The target is a bacterial DUF6429 domain-containing protein.

Target sequence: MDKTDAKIAMEELTMMLIYLSHFTEQDRFANKDDKYAWKGYNFDVLNKLDEKDYIRQGSHRAKSMYITKEGEVKAKELLEKYNIADW

Starting minibinder sequence: SEEEEEEEEIEEAIRRLERMMEEAKKAFEKREPSLPEEVKELAKNIVKNFEEAKRDRDVEEMKHRLLQMIALNNILEAIEALEAAASSSN

Predicted complex (target, then binder):
Amino acid sequence: MDKTDAKIAMEELTMMLIYLSHFTEQDRFANKDDKYAWKGYNFDVLNKLDEKDYIRQGSHRAKSMYITKEGEVKAKELLEKYNIADW
Amino acid sequence: SEEEEEEEEIEEAIRRLERMMEEAKKAFEKREPSLPEEVKELAKNIVKNFEEAKRDRDVEEMKHRLLQMIALNNILEAIEALEAAASSSN
């Protein structure tokens, strides 16, 4: 197994996990289309997803990140690729 | 009192989430011997963050960390099914 292939698999796995575990803001003024997820994934993977504009990590101190529309689309493509149901 | 009832609800929610996380961990452990180290570390961090949320009594974060573990198990199961189908063809 090529080590490059393993790195790509972790990016895909992580993007799907981020999307599948997303939450929305509960505030009554929040845009319900905006999706967030908790941090805690591998730093190099998150940095790569951020570079691709699939997520925005924001402040270093922030415990959560924003999921972009591009990230949503990518995650849904990956779920179809692996035949995984969305909740 | 209302404060006592709310504390009891939080404690019951925490116990329920702990039981569910233990089941999700057992399901993951069945796959663990064949998994790359990066996937094992991912699962370890999910559990660590779940335990941190529990110490903070943050029930909502506990729920989302549990969802991460359940989603991880579902993804791994789906990939195993695809690999099995691919190896049985041709």
């Amino acid at each position: 197994m090529d080590k490059t292939d393993a790195k790509i698999a972790m990016e895909e796995l992580t993007m799907m996990l981020i999307y599948l575990s997303h939450f929305t803001e509960q505030d009554r003024f929040a845009n319900k289309d905006d999706k967030y997820a908790w941090k805690g994934y591998n730093f190099d993977v998150l940095n790569k997803l951020d570079e691709k504009d699939y997520i925005r990590q924001g402040s270093h101190r922030a415990k959560s990140m924003y999921i972009t529309k591009e990230g949503e689309v990518k995650a849904k493509e990956l779920l179809e690729k692996y035949n995984i149901a969305d909740w | 009192s209302e404060e006592e009832e709310e504390e009891e609800e939080i404690e019951e929610a925490i116990r329920r989430l702990e039981r569910m996380m233990e089941e999700a961990k057992k399901a993951f452990e069945k796959r663990e011997p064949s998994l790359p180290e990066e996937v094992k570390e991912l699962a370890k961090n999910i559990v660590k963050n779940f335990e941190e949320a529990k110490r903070d009594r943050d029930v909502e974060e506990m729920k989302h960390r549990l969802l991460q573990m359940i989603a991880l198990n579902n993804i791994l199961e789906a990939i195993e099914a695809l690999e099995a189908a691919a190896s049985s063809s041709n």

Every structure and binding outcome here is a computed prediction, and nothing has been measured.

Does changing the binder's Ala78 to Gly do anything to predicted binding? Yes, it weakens it. Ala78, on helix 3, rests its methyl group against the target's Ile84, whereas glycine only grazes Ile84 and Tyr82. Both the lost packing and glycine's tendency to loosen a helix could contribute. The starting sequence remains the baseline, the best design so far, from which each new mutant is made.

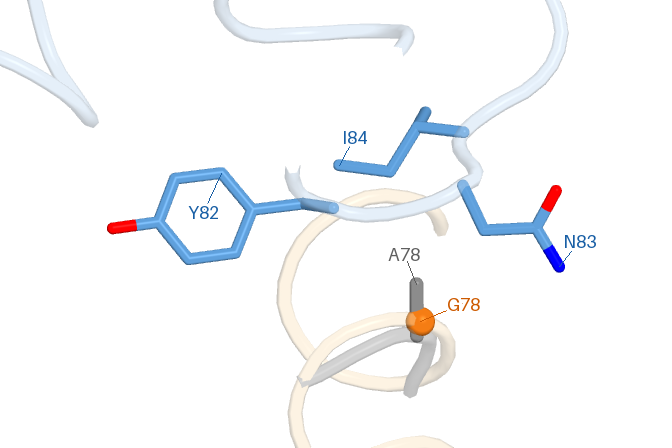
Ala78 to Gly, with the old side chain in gray, the new residue in orange and the target's Tyr82, Asn83 and Ile84 in blue. Dashes in these pictures mark polar contacts in a single prediction; some don't hold up in repeat predictions, and the text doesn't count them.

Is predicted binding gained or reduced with Val39 to Glu, Arg65 to Tyr and Ile79 to Phe? Greatly reduced. In the baseline, Val39 on helix 2 brushes the target's Met10 and Leu13. On helix 3, Arg65 lies against the target's Trp38 and hydrogen-bonds to its Lys39 backbone, while Ile79 meets its Tyr82. The mutant cannot be placed reliably on the target, so there are no new contacts to show which mutation does the harm.

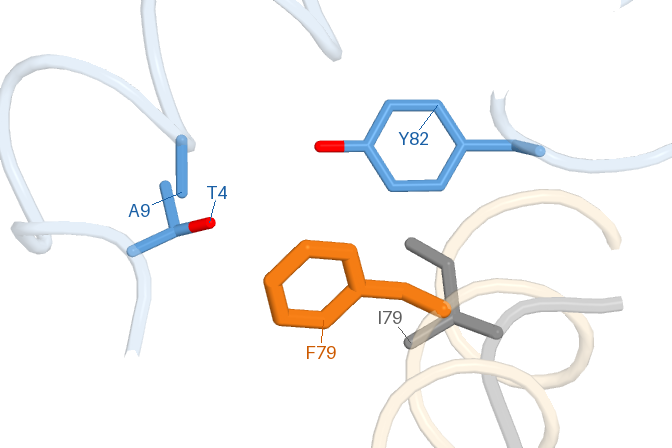
Ile79 to Phe, with the target's Thr4, Ala9 and Tyr82.

Is the Leu82 to Ala mutant predicted to be a stronger or weaker binder than the baseline? Neither, it is about on par. The binder's Leu82, on helix 3, touches the target's Tyr82, and alanine gives up that contact. Elsewhere, the binder's Leu67 gains packing against the target's Trp87, and its Glu61 loses packing against the target's Trp38. The leucine appears dispensable, but with no clear gain, the baseline keeps it.

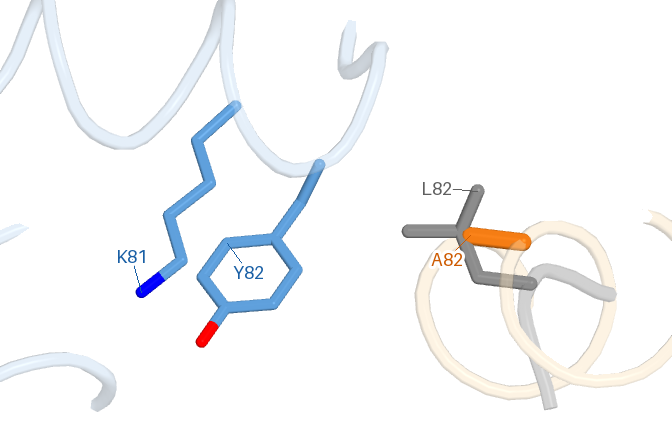
Leu82 to Ala, beside the target's Lys81 and Tyr82.

Do Val39 to Thr, Leu42 to Val and Arg65 to Met make the design a less effective binder in the model? Yes, far less effective. Leu42 on helix 2 normally nestles among the target's Met10, Leu13, Leu17 and Tyr41, with the binder's Val39 at the edge of that patch. Valine has less reach than leucine, and methionine cannot donate a side-chain hydrogen bond as arginine can. Either might matter, but no trustworthy bound arrangement emerges to settle the cause.

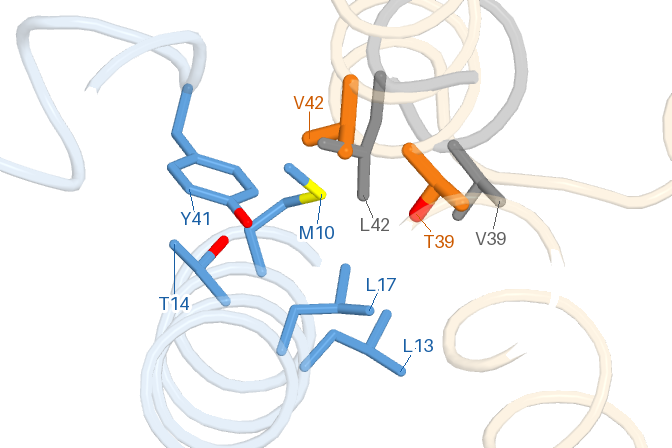
Leu42 to Val and Val39 to Thr, with the target's Met10, Leu13, Leu17 and Tyr41.

Is predicted binding diminished in the Ala71 to Phe mutant? Yes, it is diminished. Ala71 on helix 3 fits against the target's Leu20 and Trp87. Phenylalanine keeps these partners and also reaches the target's Ser21, but the binder's neighboring Ile70 loses its hold on Trp87. The ring probably crowds a site better suited to a small residue.

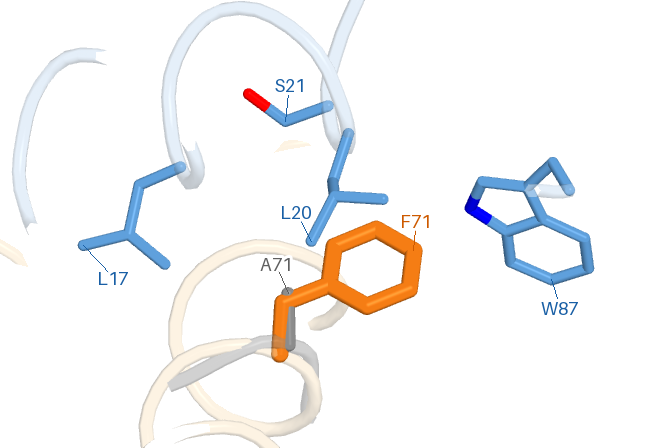
Ala71 to Phe, among the target's Leu17, Leu20, Ser21 and Trp87.

Do Glu38 to Leu, Asn49 to Lys and Glu61 to Lys affect modelled binding at all? Yes, they weaken it sharply. Glu61 on helix 3 forms a salt bridge with the target's Lys63, and lysine puts a like charge there instead. On helix 2, Leu38 still touches the target's Met10, while Lys49 loses asparagine's faint contact with the target's Lys39 and Gly40. A new hydrogen bond from the binder's Asn45 to that glycine's backbone does not compensate. Charge repulsion is a plausible cause, though this mutant does not isolate it.

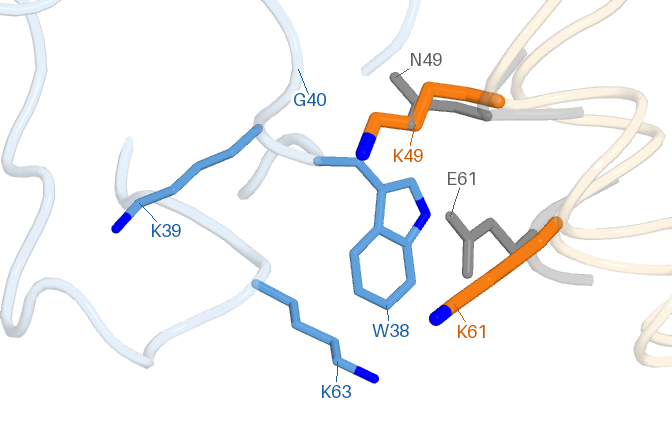
Glu61 to Lys and Asn49 to Lys, with the target's Trp38, Lys39, Gly40 and Lys63.

Is computed binding gained or reduced with Glu38 to Gln alone? Reduced. Both side chains lie against the target's Met10, so the contacts offer no explanation. Glutamine keeps roughly the shape of glutamate but drops its negative charge, which suggests that the charge is useful here.

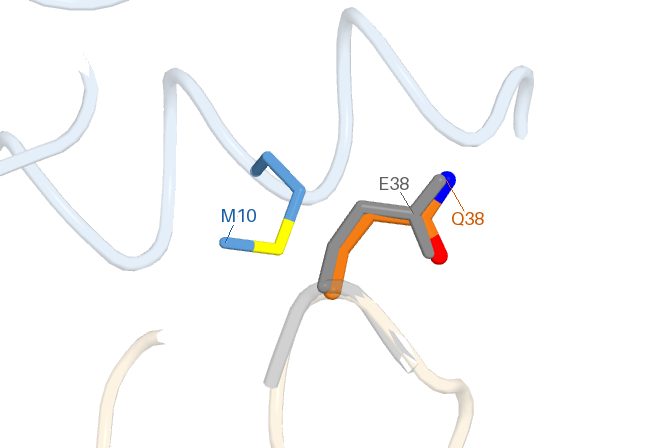
Glu38 to Gln, next to the target's Met10.

Is the Asn74 to Lys mutant expected to bind more strongly or more weakly than the baseline? Much more strongly. Asn74 on helix 3 hardly reaches the target's Trp87. Lysine lies along the target's Ile84 and Trp87 and hydrogen-bonds to its Ala85 backbone, and the binder's Leu67 also settles against the target's Ser21 and Trp87. Lysine seems to suit this site because its long hydrocarbon stem can cover nonpolar surface while its amino tip reaches a backbone oxygen. This mutant becomes the baseline.

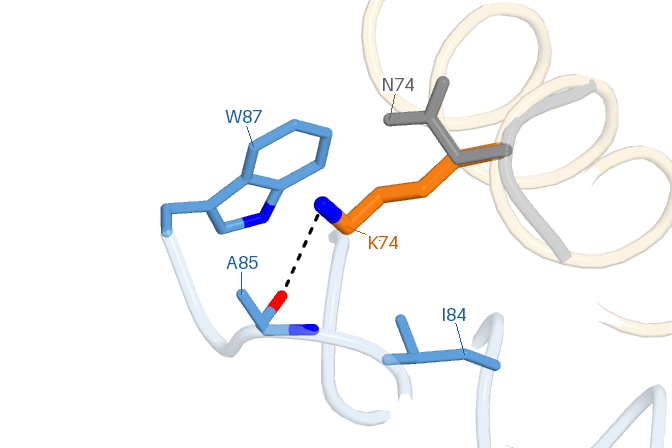
Asn74 to Lys, with the target's Ile84, Ala85 and Trp87.

Does Glu83 to Gln render the binder less effective? No, it is predicted to be about equally effective. Neither residue at this helix 3 position keeps a lasting contact with the target, which probably explains why removing the charge matters so little. Glu83 stays.

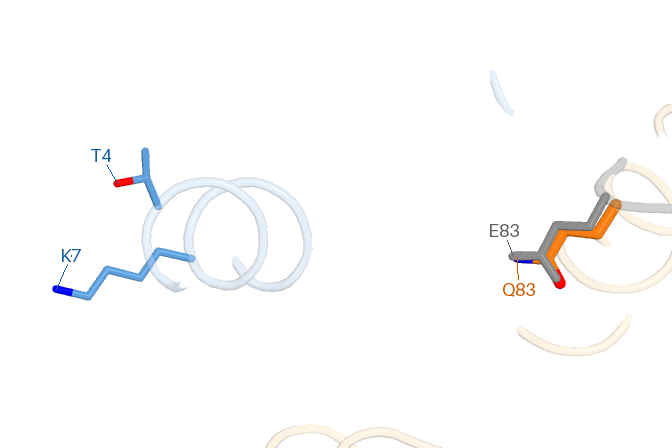
Glu83 to Gln, with the target's Thr4 and Lys7.

Is modelled binding diminished in the Ser34 to Lys mutant? No, it is essentially unchanged. Position 34 belongs to the binder's helix 1, and neither serine nor the longer lysine engages the target consistently. An extra positive charge apparently offers little without a partner, and the mutation is not kept.

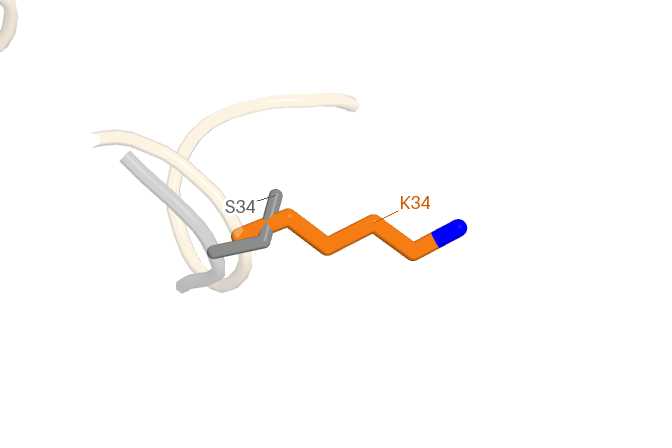
Ser34 to Lys, with no target residue near enough to be drawn.

Does the binder's Leu82 to Trp mutation do anything to predicted binding? Yes, it weakens it. Tryptophan loses leucine's contact with the target's Tyr82 and finds no stable replacement. That loss alone cannot explain the result, because alanine gives up the same contact harmlessly. The bulky ring may be awkward to accommodate toward the end of helix 3.

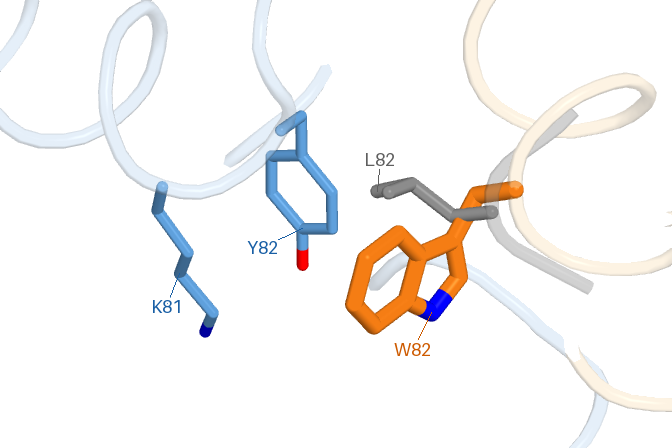
Leu82 to Trp, beside the target's Lys81 and Tyr82.

Is predicted binding gained or reduced with Ile75 to Asn? Reduced, by a wide margin. Ile75 on helix 3 sits in a hydrophobic cluster formed by the target's Leu13, Met16, Leu17, Leu20 and Ile84. Asparagine retains only Leu13 and Ile84, and a new hydrogen bond between the binder's His64 and the target's Trp38 does not make up the difference. The mutant likely pays both for lost packing and for placing a water-loving amide in oily surroundings.

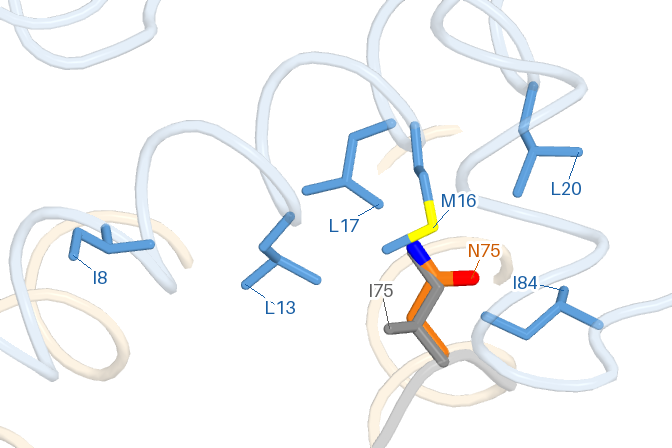
Ile75 to Asn, among the target's Leu13, Met16, Leu17, Leu20 and Ile84.

Is the mutant combining Leu42 to Val, Glu60 to Phe and Gln68 to Met a stronger or weaker binder than the baseline? Stronger, according to the prediction. On helix 3, Glu60 has no regular partner, whereas phenylalanine reaches the target's Phe23, Gln26 and Trp38. Met68 trades glutamine's hydrogen bond to the target's Tyr41 for packing against that ring and Trp38. On helix 2, Val42 gives up leucine's close fit with the target's Leu13, Leu17 and Tyr41, and only skims Met10 and Leu17.

Better coverage of the target's aromatic rings plausibly outweighs the loss on helix 2, although no single mutation can take the credit. All three pass into the new baseline alongside Lys74. Val42 also appears in an earlier mutant that fares badly, a reminder that a group's outcome says little about each member.

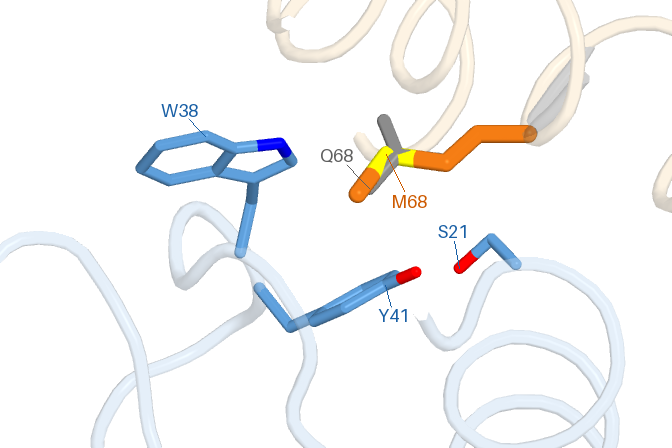
Gln68 to Met, with the target's Ser21, Trp38 and Tyr41.

Do Glu38 to Lys, Phe60 to Lys and Leu82 to Val render the binder less effective? Yes, it is predicted to be less effective. Lys60 loses phenylalanine's contacts with the target's Phe23, Gln26 and Trp38. The binder's Met68 shifts from that tryptophan to the target's Ser21, while the binder's His64 gains a hydrogen bond to the tryptophan. Lys38 still meets the target's Met10, and Val82 only brushes the target's Tyr82 and Asn83. Losing the Phe60 ring is a likely cost, but reversing the charge at binder position 38 may hurt too.

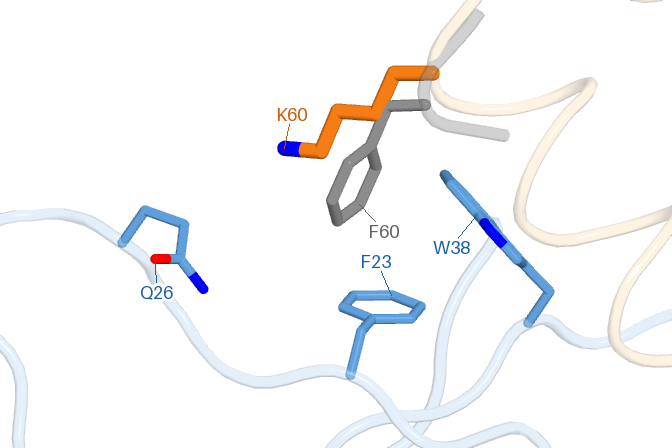
Phe60 to Lys, with the target's Phe23, Gln26 and Trp38.

Is computed binding diminished in the Glu38 to Asp mutant? No, it holds about level. Aspartate is shorter, yet it keeps both the contact with the target's Met10 and the negative charge. Set beside the decline with glutamine, this suggests that charge matters more than length at this position. The baseline retains Glu38.

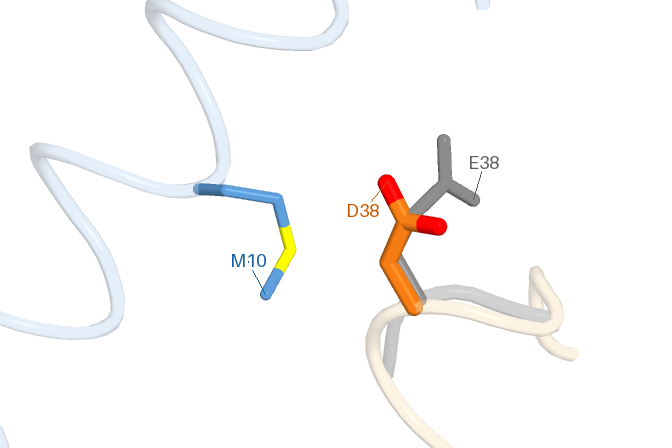
Glu38 to Asp, next to the target's Met10.

Does Ala71 to Ser do anything to predicted binding? Not really, it is neutral. Serine stays against the target's Leu20, though it no longer packs against Trp87. Since a small polar residue is tolerated and phenylalanine is unfavorable, size looks like the main constraint here. Ala71 is retained.

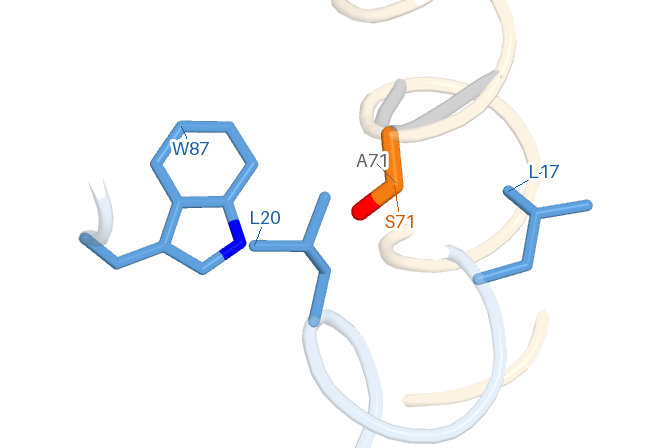
Ala71 to Ser, with the target's Leu17, Leu20 and Trp87.

Is modelled binding gained or reduced with Glu61 to Lys, Ile70 to Leu and Ala78 to Thr, all on helix 3? Heavily reduced. Lys61 again replaces the salt bridge to the target's Lys63 with a pairing of positive charges. Leu70 makes only glancing contact with the target's Trp87, while Thr78 stays against its Ile84. Elsewhere, the binder's Ile79 loses the target's Ile8 and Tyr82, Met68 exchanges the target's Trp38 for Ser21, and Lys74 adds packing against the target's Ala85. Both mutants carrying Lys61 fare very poorly, which points toward repulsion, but the disturbed packing may share the blame.

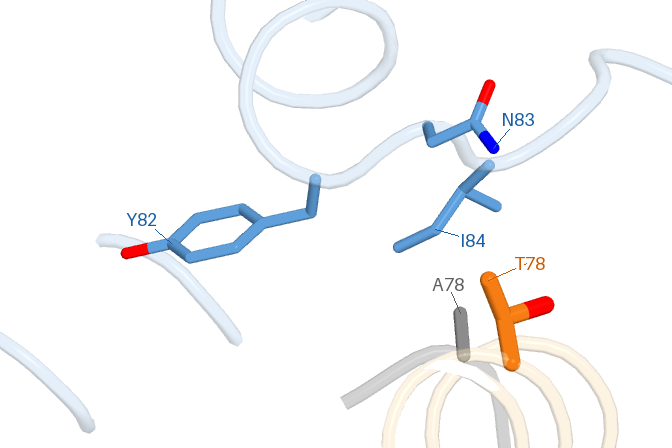
Ala78 to Thr, with the target's Tyr82, Asn83 and Ile84.

Is the mutant with Glu61 to Asn, Lys74 to Asp and Glu83 to Trp predicted to be a stronger or weaker binder than the baseline? Weaker. Asn61 still rests on the target's Trp38 but cannot form the salt bridge. Asp74 loses lysine's contacts with the target's Ile84 and Ala85 backbone and scarcely reaches its Trp87. Trp83 finds no lasting partner, where the baseline's glutamate grazes the target's Ala6 and Lys7. The binder's Met68 also replaces Leu67 against the target's Ser21, and the binder's Ile79 loses the target's Ile8. Given how much Lys74 helps when introduced alone, its removal probably explains part of the decline.

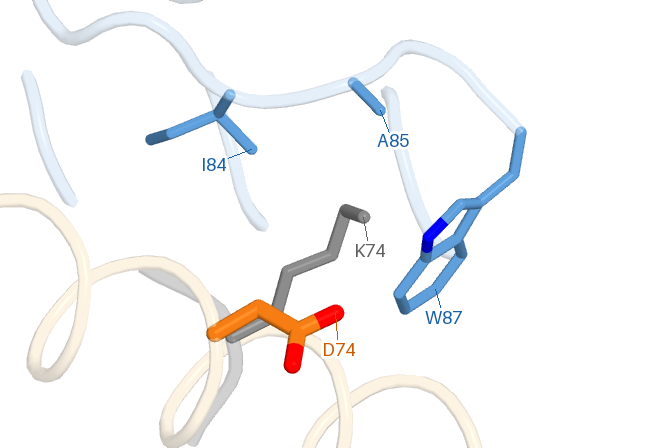
Lys74 to Asp, with the target's Ile84, Ala85 and Trp87.

The best design overall is therefore the baseline carrying Leu42 to Val, Glu60 to Phe, Gln68 to Met and Asn74 to Lys. It is predicted to bind far better than the starting design, and its interface is modelled with confidence.

Final sequence: SEEEEEEEEIEEAIRRLERMMEEAKKAFEKREPSLPEEVKEVAKNIVKNFEEAKRDRDVFEMKHRLLMMIALNKILEAIEALEAAASSSN

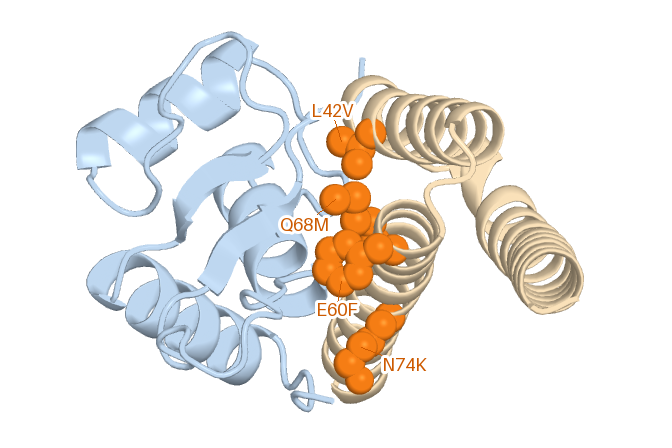
The whole final complex, with the target in pale blue, the binder in pale orange and the side chains that differ from the start as orange spheres.

For this target, the predictions favor an interface carried mainly by the binder's helix 3. Position 75 wants a hydrophobic side chain such as isoleucine to fill the cluster around the target's Leu13, Leu17 and Leu20, with the binder's Leu72 alongside. Position 74 does well with lysine, which can both cover the target's Ile84 and Trp87 and hydrogen-bond to its Ala85 backbone. A small residue suits position 71, and alanine is preferred to glycine at 78. The binder's Leu67, Ile70 and Ile79 extend this nonpolar face.

Around the target's Phe23, Trp38 and Tyr41, the favored binder has phenylalanine at 60 and methionine at 68, keeps His64 and Arg65, and places glutamate at 61 opposite the target's Lys63. These preferences are less certain, since they rest on contacts and combined mutations. On helix 2, an acidic residue is favored at 38, while the single changes at binder positions 34 and 83 make little difference. The predictions argue against a polar residue at 75, large rings at 71 or 82, a short side chain at 74, loss of the negative charge at 38 and, more tentatively, lysine at 60 or 61.